Substitutions in a minibinder against a bacterial HigA2-like protein

The target was a bacterial HigA2-like helix-turn-helix domain-containing protein.

Target sequence: MTDNPHTGSSFDDFLESEGLYTECTAIAIKRVLARQLAEEMKKQNLTKTEMARQMQTSRAQLDRLLDPEKTGVSIETITRAASVVGRQLRIELV

Starting minibinder: LSKFAKNILNDYAQGDVGEEDFDDQIEFFLEIAGEAKTKKEKKKLYKEYTVVLEKIKQFLLNKEKDPKERAKMEKRLTKKIEKFKKKMEKIIAQ

Computed backbone of the complex, before any changes:
């Protein structure tokens, strides 16, 4: 595989701007996760109080998990949330 | 303390939540206790949640280094815990 500096650099910039990269940032992953959890809570009629109680955590910690811009949540917290809504979390390095 | 209580205390120890979240913590506890089905369970939650709120208060006070601000914080948090106790007594009496 060869990168032409002029073509490769311009092509790499294009891929980034078009979202063709398979790369994910912490924020992108968090936005997807927060949306999926909020959708599951709505589908199952889970209030924040009931969700936090079942996760055995504070509502404030749940709010951090549901905030698409707050990436500093632990894998343990995410795993407990997935368990409460009956979903599986799959994480792999690609 | 229950696993639920220990997890909440850990949220405060990790700095994920602070004094600004104390009112919501109280309302969360009151909501859970209000949904309890028996007076015996409500009394058990009253005892446990009072202990947890007192421990949160001590943790928050230990983080405040300025003696004047610590004294102000102690007054605020003590008053909030007393209001919690009064509300719990009403919930138990229902």
């Amino acid at each position: 595989m060869t990168d032409n500096p002029h073509t490769g650099s311009s092509f790499d910039d294009f891929l980034e701007s078009e979202g063709l990269y398979t790369e994910c940032t912490a924020i992108a992953i968090k936005r997807v996760l927060a949306r999926q959890l909020a959708e599951e809570m709505k589908k199952q009629n889970l209030t924040k109080t009931e969700m936090a109680r079942q996760m055995q955590t504070s509502r404030a910690q749940l709010d951090r998990l549901l905030d698409p811009e707050k990436t500093g949540v632990s894998i343990e917290t995410i795993t407990r949330a997935a368990s409460v809504v009956g979903r599986q979390l799959r994480i792999e390095l690609v | 303390l229950s696993k639920f209580a220990k997890n909440i205390l850990n949220d405060y120890a990790q700095g994920d939540v602070g004094e600004e979240d104390f009112d919501d913590q109280i309302e969360f506890f009151l909501e859970i206790a209000g949904e309890a089905k028996t007076k015996k369970e409500k009394k058990k939650l009253y005892k446990e949640y009072t202990v947890v709120l007192e421990k949160i208060k001590q943790f928050l006070l230990n983080k405040e280094k300025d003696p004047k601000e610590r004294a102000k914080m102690e007054k605020r948090l003590t008053k909030k815990i007393e209001k919690f106790k009064k509300k719990m007594e009403k919930i138990i009496a229902q």

All structures and binding effects here were predicted by computation, and none was measured.

The first step was F28L/E31D, in the binder's second helix. F28 lay against target T49, A52, S58 and R59, while E31 hydrogen-bonded to T49 and formed a salt bridge with R59. The variant's predicted association was strongly disfavored relative to the starting design. No reliable pose emerged. Both side chains became smaller, so lost reach was plausible, but their effects could not be separated.

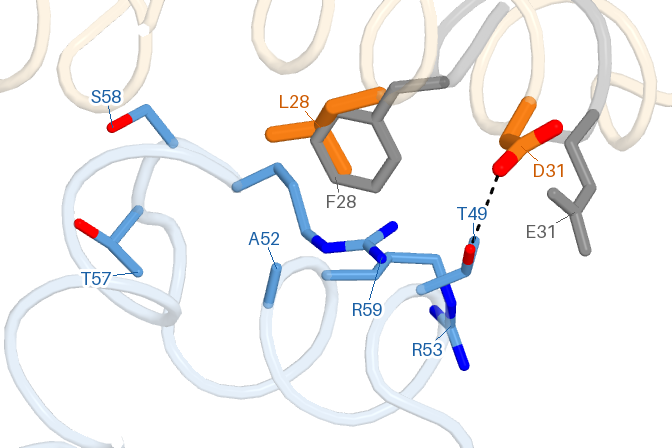
F28L/E31D near target T49, A52, S58 and R59, with old side chains in gray, new ones in orange and target residues in blue. The close-ups each come from a single predicted structure, whose polar contacts are dashed; a bond that most other predictions lack is treated as absent in the text.

Q14N/Q94N shortened glutamines in the binder's first helix and at its C-terminus, neither in steady contact with the target. Carrying these, the binder was predicted to be weaker than the starting design. Its placement became uncertain, which the contacts did not explain.

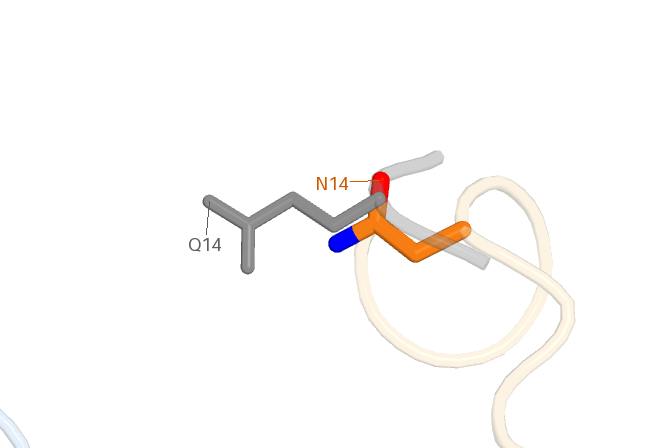
Q14N, with no target residue close enough to draw.

Next, F28S replaced the binder's aromatic ring beside target T49, A52, S58 and R59 with a small polar group. It appeared to impair predicted binding severely. The complex could not be modelled with confidence, suggesting that this version of the interface depended on the ring's broad contact.

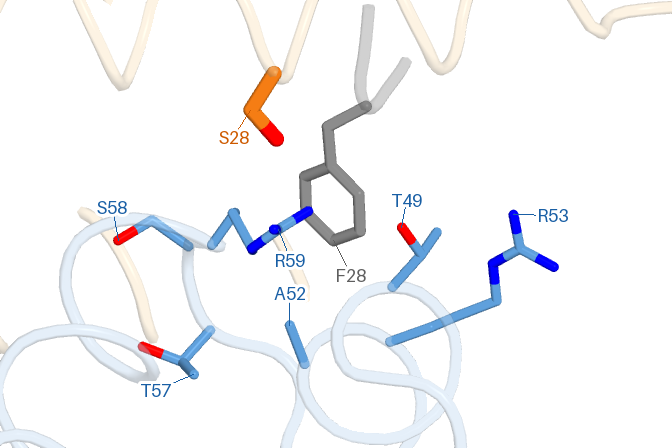
F28S beside target T49, A52, S58 and R59.

E27D/E31R changed the second helix, where binder E27 only grazed target R59 and E31 engaged both T49 and R59. Computed association was far less favorable than for the starting design. There was no dependable pose. An arginine at 31 might have repelled its former partner R59, although E27D could also have contributed.

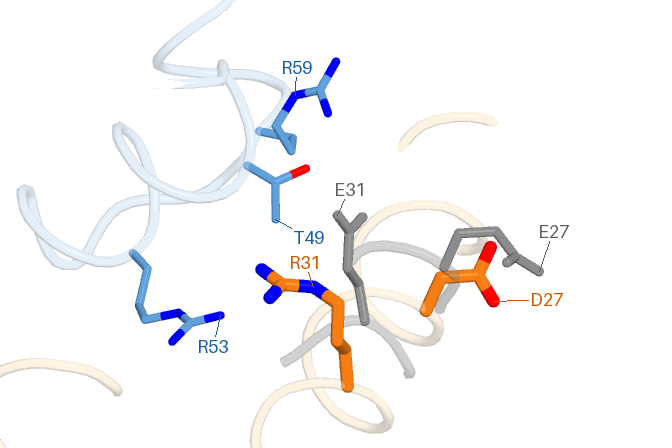
E27D/E31R near target T49, R53 and R59.

G15L added a side chain to the loop after the binder's first helix, where glycine had no steady target contact. The modelled binder was probably about as strong as the starting design, which was retained. L15 settled against target A60, Q61 and R64, and binder D11 gained contact with S58. However, binder D16 lost its hydrogen bond to Q61, D21 left A60 and F28 left S58, so gains and losses may have cancelled.

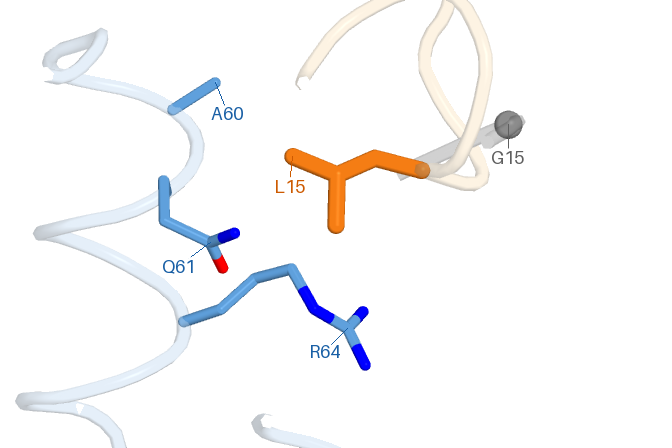
G15L beside target A60, Q61 and R64.

D24S/E31D altered the binder's acidic partners of target R59. Besides their salt bridges, D24 made a hydrogen bond to R59 involving backbone, and E31 bonded to T49. The pair appeared to reduce predicted binding sharply, and no convincing pose remained. Removing one charge and shortening the other side chain may have loosened the hold on R59.

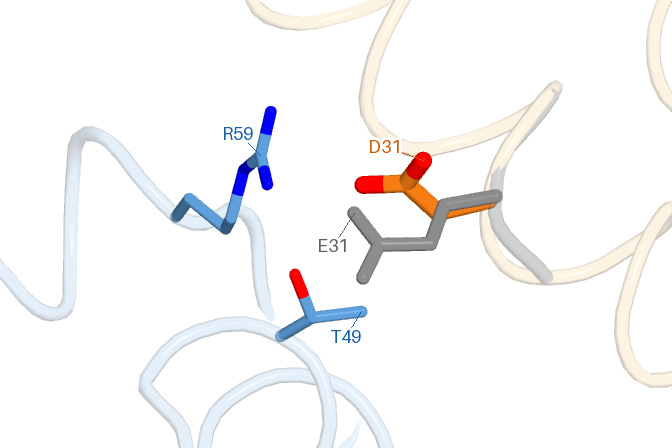
E31D near target T49 and R59, with the variant laid onto the earlier design's pose.

In D16Q/E31R, binder loop residue D16 had been hydrogen-bonded to target Q61 and salt-bridged to R64, while E31 met T49 and R59. Association was predicted to be heavily disfavored against the starting design. The pose was unresolved. Both substitutions removed an acid facing an arginine, so either could have been costly.

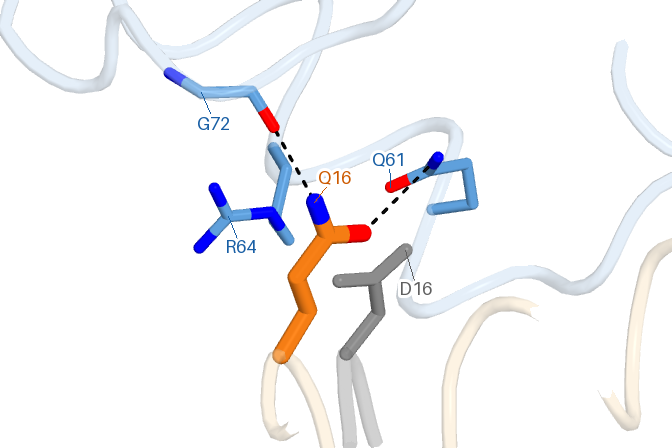
D16Q near target Q61, R64 and G72.

Q25E put a negative charge in the binder's second helix, where glutamine had only brushed target S58. With it, the binder was expected to be weaker than the starting design. No trustworthy pose was available to show why.

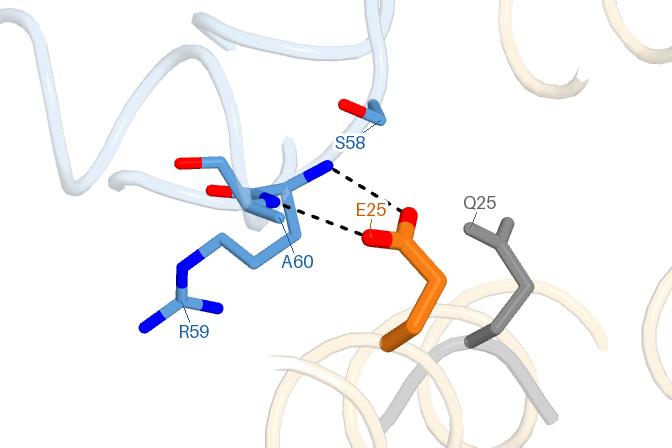
Q25E near target S58, R59 and A60.

G15L/Q25E combined two earlier substitutions, at the binder's uninvolved loop glycine and the glutamine skimming target S58. Together they appeared to improve predicted binding greatly, and this became the best design so far. L15 rested on target A60, Q61 and R64, while E25 lay against S58 and R59 and hydrogen-bonded to the backbone of R59 and A60. Binder D11 gained a bond to the S58 backbone, and Y12 reached A60. The D16 bond to Q61 disappeared, as did the salt bridges from D24 and E31 to R59.

Neither substitution had helped alone. A carboxylate suits exposed backbone NH groups at the start of a helix, as here, and leucine may have steadied the arrangement that let E25 reach them.

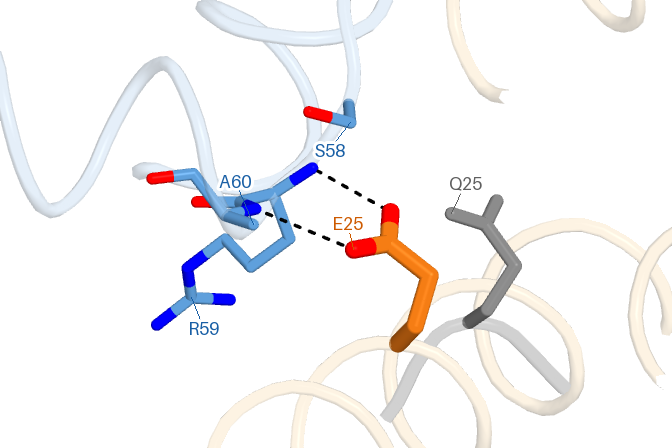
Q25E beside target S58, R59 and A60, in the variant also carrying G15L.

On this new background, L15Y/E35R changed the binder leucine lying against target A60, Q61 and R64, and the second-helix glutamate salt-bridged to R53. Predicted association fell far below that of the best design so far, with no credible pose. Tyrosine may have been too bulky for the site, or arginine may have repelled R53.

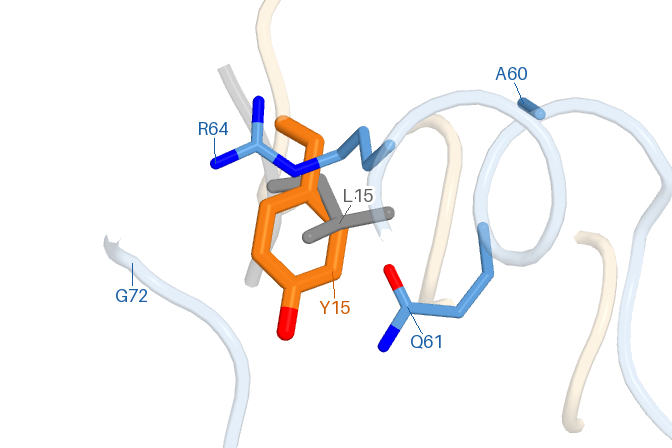
L15Y near target A60, Q61 and R64.

F28S was then tried with L15 and E25 present, the binder's ring now touching target T49, A52 and R59. Carrying it, the binder was predicted to be stronger than the best design so far, and it was kept. S28 hydrogen-bonded to T49 and R59. Binder F4 shifted from target T57 toward R53 and gained a backbone-mediated bond with Q56, and D24 moved against R59. E25 lost its bond to the A60 backbone, and E35 its salt bridge with R53.

The same substitution had been very damaging in the starting design's prediction. Presumably L15 and E25 now held the binder well enough for the ring to be traded for a hydroxyl suited to its polar neighbors.

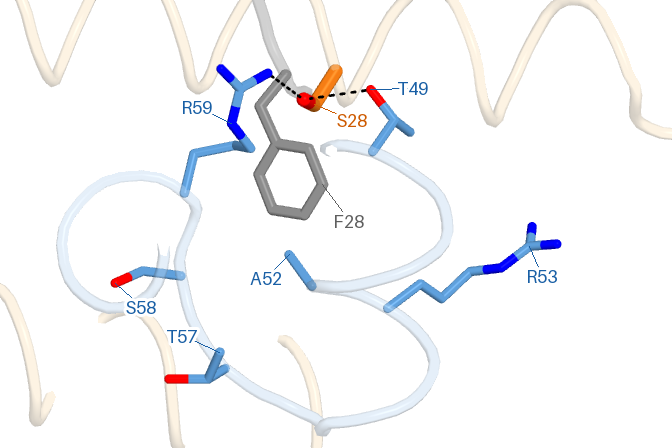
F28S near target T49, A52 and R59, on the G15L/Q25E background.

E25L/E31D came next. Binder E25 touched target S58 and bonded to the R59 backbone, while E31 bonded to T49. The substitutions appeared to impair modelled binding badly, leaving the pose uncertain. Leucine's side chain cannot accept a hydrogen bond and aspartate might have fallen short of T49, but neither effect was isolated.

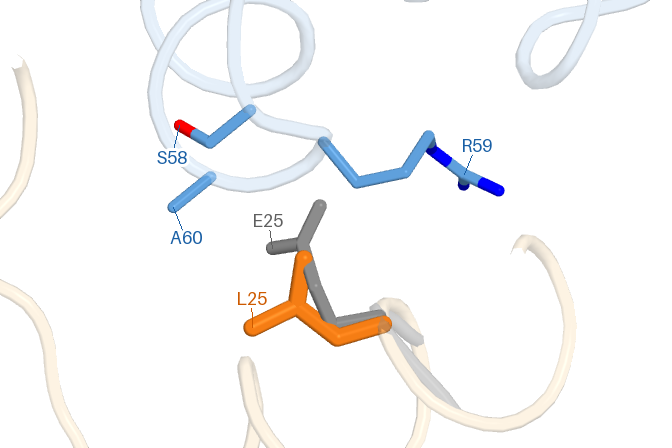
E25L near target S58, R59 and A60, with the variant laid onto the earlier design's pose.

N7L/L15T changed a first-helix binder asparagine bonded to the backbone of target Q56, along with the leucine covering A60, Q61 and R64. Computed association was strongly disfavored relative to the best design so far. No reliable placement was found. The likely costs were a lost hydrogen bond at 7 and less nonpolar surface at 15, in unknown proportions.

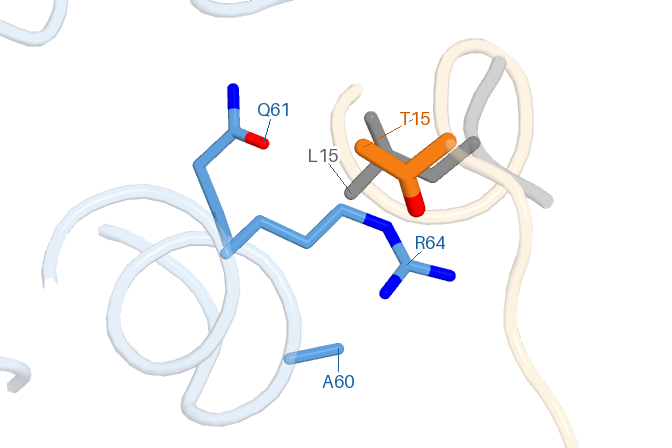
L15T near target A60, Q61 and R64.

D16N/D24N neutralized two binder aspartates. D16 by now made only glancing contact with target R64, and D24 lay against R59 but close to the negatively charged D63. The resulting binder was predicted to be stronger and became the best design so far. N24 stayed against R59 and hydrogen-bonded to D63, while N16 made a backbone-mediated bond with R64. Binder E25 regained its bond to the A60 backbone, though S28 fitted less closely against R59. Turning repulsion from D63 into a hydrogen bond was a plausible explanation, although the substitutions came together.

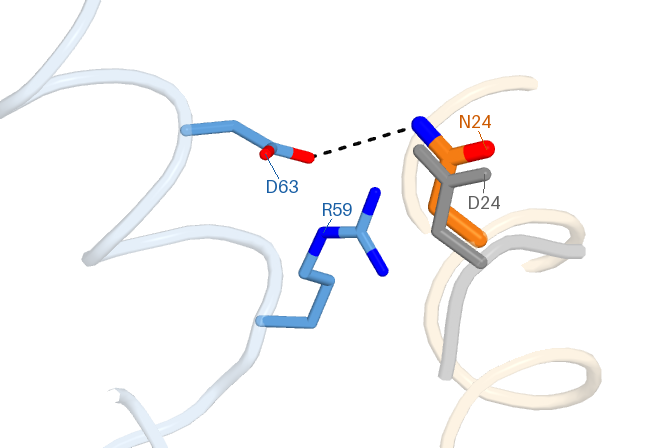
D24N beside target R59 and D63.

A5G/E35Q changed a first-helix binder alanine with no steady target contact and a glutamate near the like-charged target E50. The pair appeared to have little effect on predicted binding and was not kept. G5 stayed clear of the target, and Q35 just grazed E50. Either that repulsion mattered little, or its relief was offset by glycine's poor helix-forming tendency.

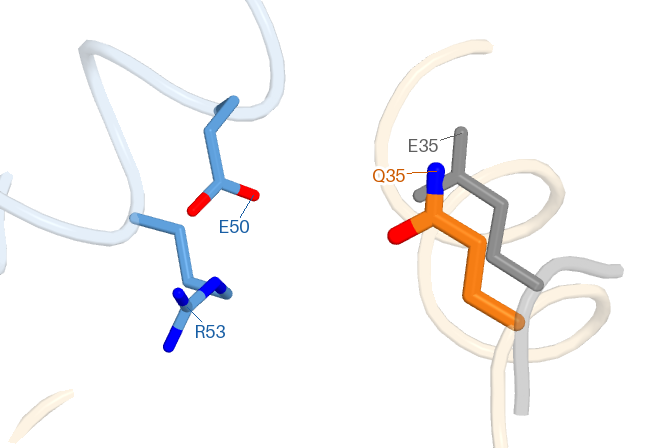
E35Q near target E50 and R53.

K6Q removed a charge from the binder's first helix, at a position without lasting target contact. Predicted association was on par with the best design so far, which stayed unchanged. Q6 made no steady contact either, consistent with a position outside the interface.

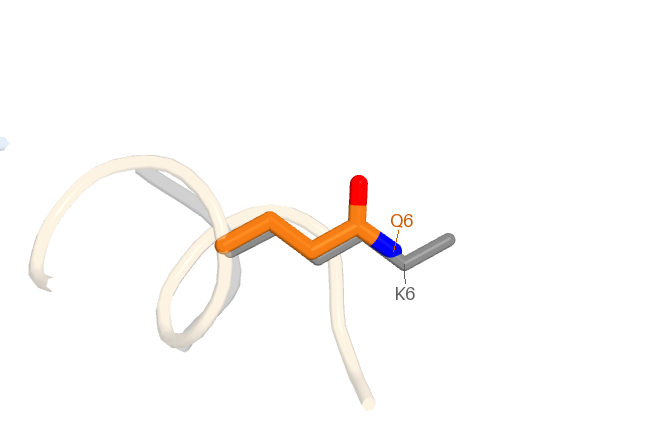
K6Q, with no target residue near enough to show.

L15E/N16F altered the binder's loop, where L15 covered target A60, Q61 and R64 and N16 had its backbone-mediated bond with R64. Carrying these, the binder was expected to be much weaker than the best design so far. E15 made no steady contact, and F16 leaned on R64 without the hydrogen bond. Binder D11 also lost its close fit with Q61, and D21 its salt bridge to R64. A ring at 16 apparently could not replace the original loop contacts, though either substitution might have done the damage.

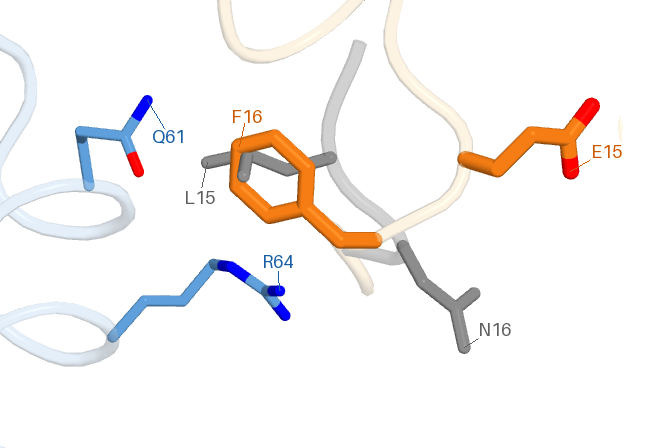
L15E/N16F near target Q61 and R64, with the old binder laid onto the new pose.

N16D/K55R restored aspartate at the binder loop position bonded to target R64 and changed a third-helix lysine with no steady contact. It appeared to leave predicted binding about the same and was not adopted. D16 kept the backbone-mediated bond, and R55 stayed off the target. This suggested that D24N, rather than D16N, had supplied most of their joint gain.

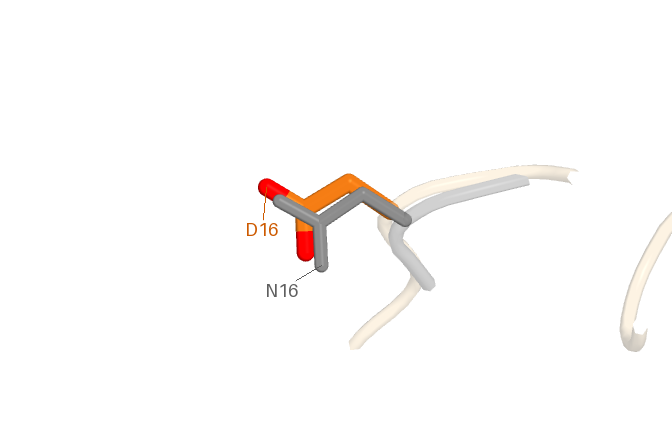
N16D, with no target residue within drawing range.

The best design overall carried G15L/D16N/D24N/Q25E/F28S. It had a confidently modelled interface and was predicted to bind far better than the starting design.

Final sequence: LSKFAKNILNDYAQLNVGEEDFDNEIESFLEIAGEAKTKKEKKKLYKEYTVVLEKIKQFLLNKEKDPKERAKMEKRLTKKIEKFKKKMEKIIAQ

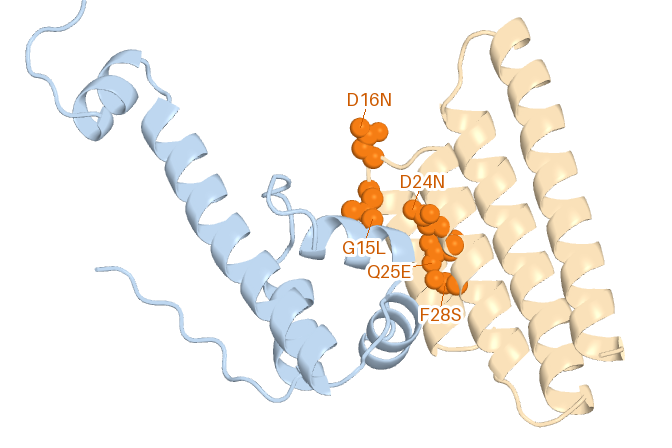
The whole final complex, with the target pale blue, the binder pale orange and side chains differing from the start as orange spheres.

For this target, the predictions favored a binder built around target S58, R59 and A60, with leucine at binder position 15 covering A60, Q61 and R64 and glutamate at 25 bonding to the R59 and A60 backbone. Those two helped only as a pair. With them present, a small hydroxyl at binder 28 suited target T49 and R59, whereas the starting design did better with phenylalanine. A neutral amide at binder 24 appeared preferable beside target D63, and position 16 tolerated asparagine or aspartate.

The favored design also kept the binder's polar N7, D11 and E31 bonded to target Q56, T57/S58 and T49, respectively, and D21 paired with R64. Binder F4, I8, Y12 and I32 supplied nonpolar contact. None of these was tested alone. The predictions argued against tyrosine, threonine or glutamate at 15, leucine at 25, aspartate or arginine at 31, and arginine facing target R53, with the caveat that each was tried only alongside another substitution.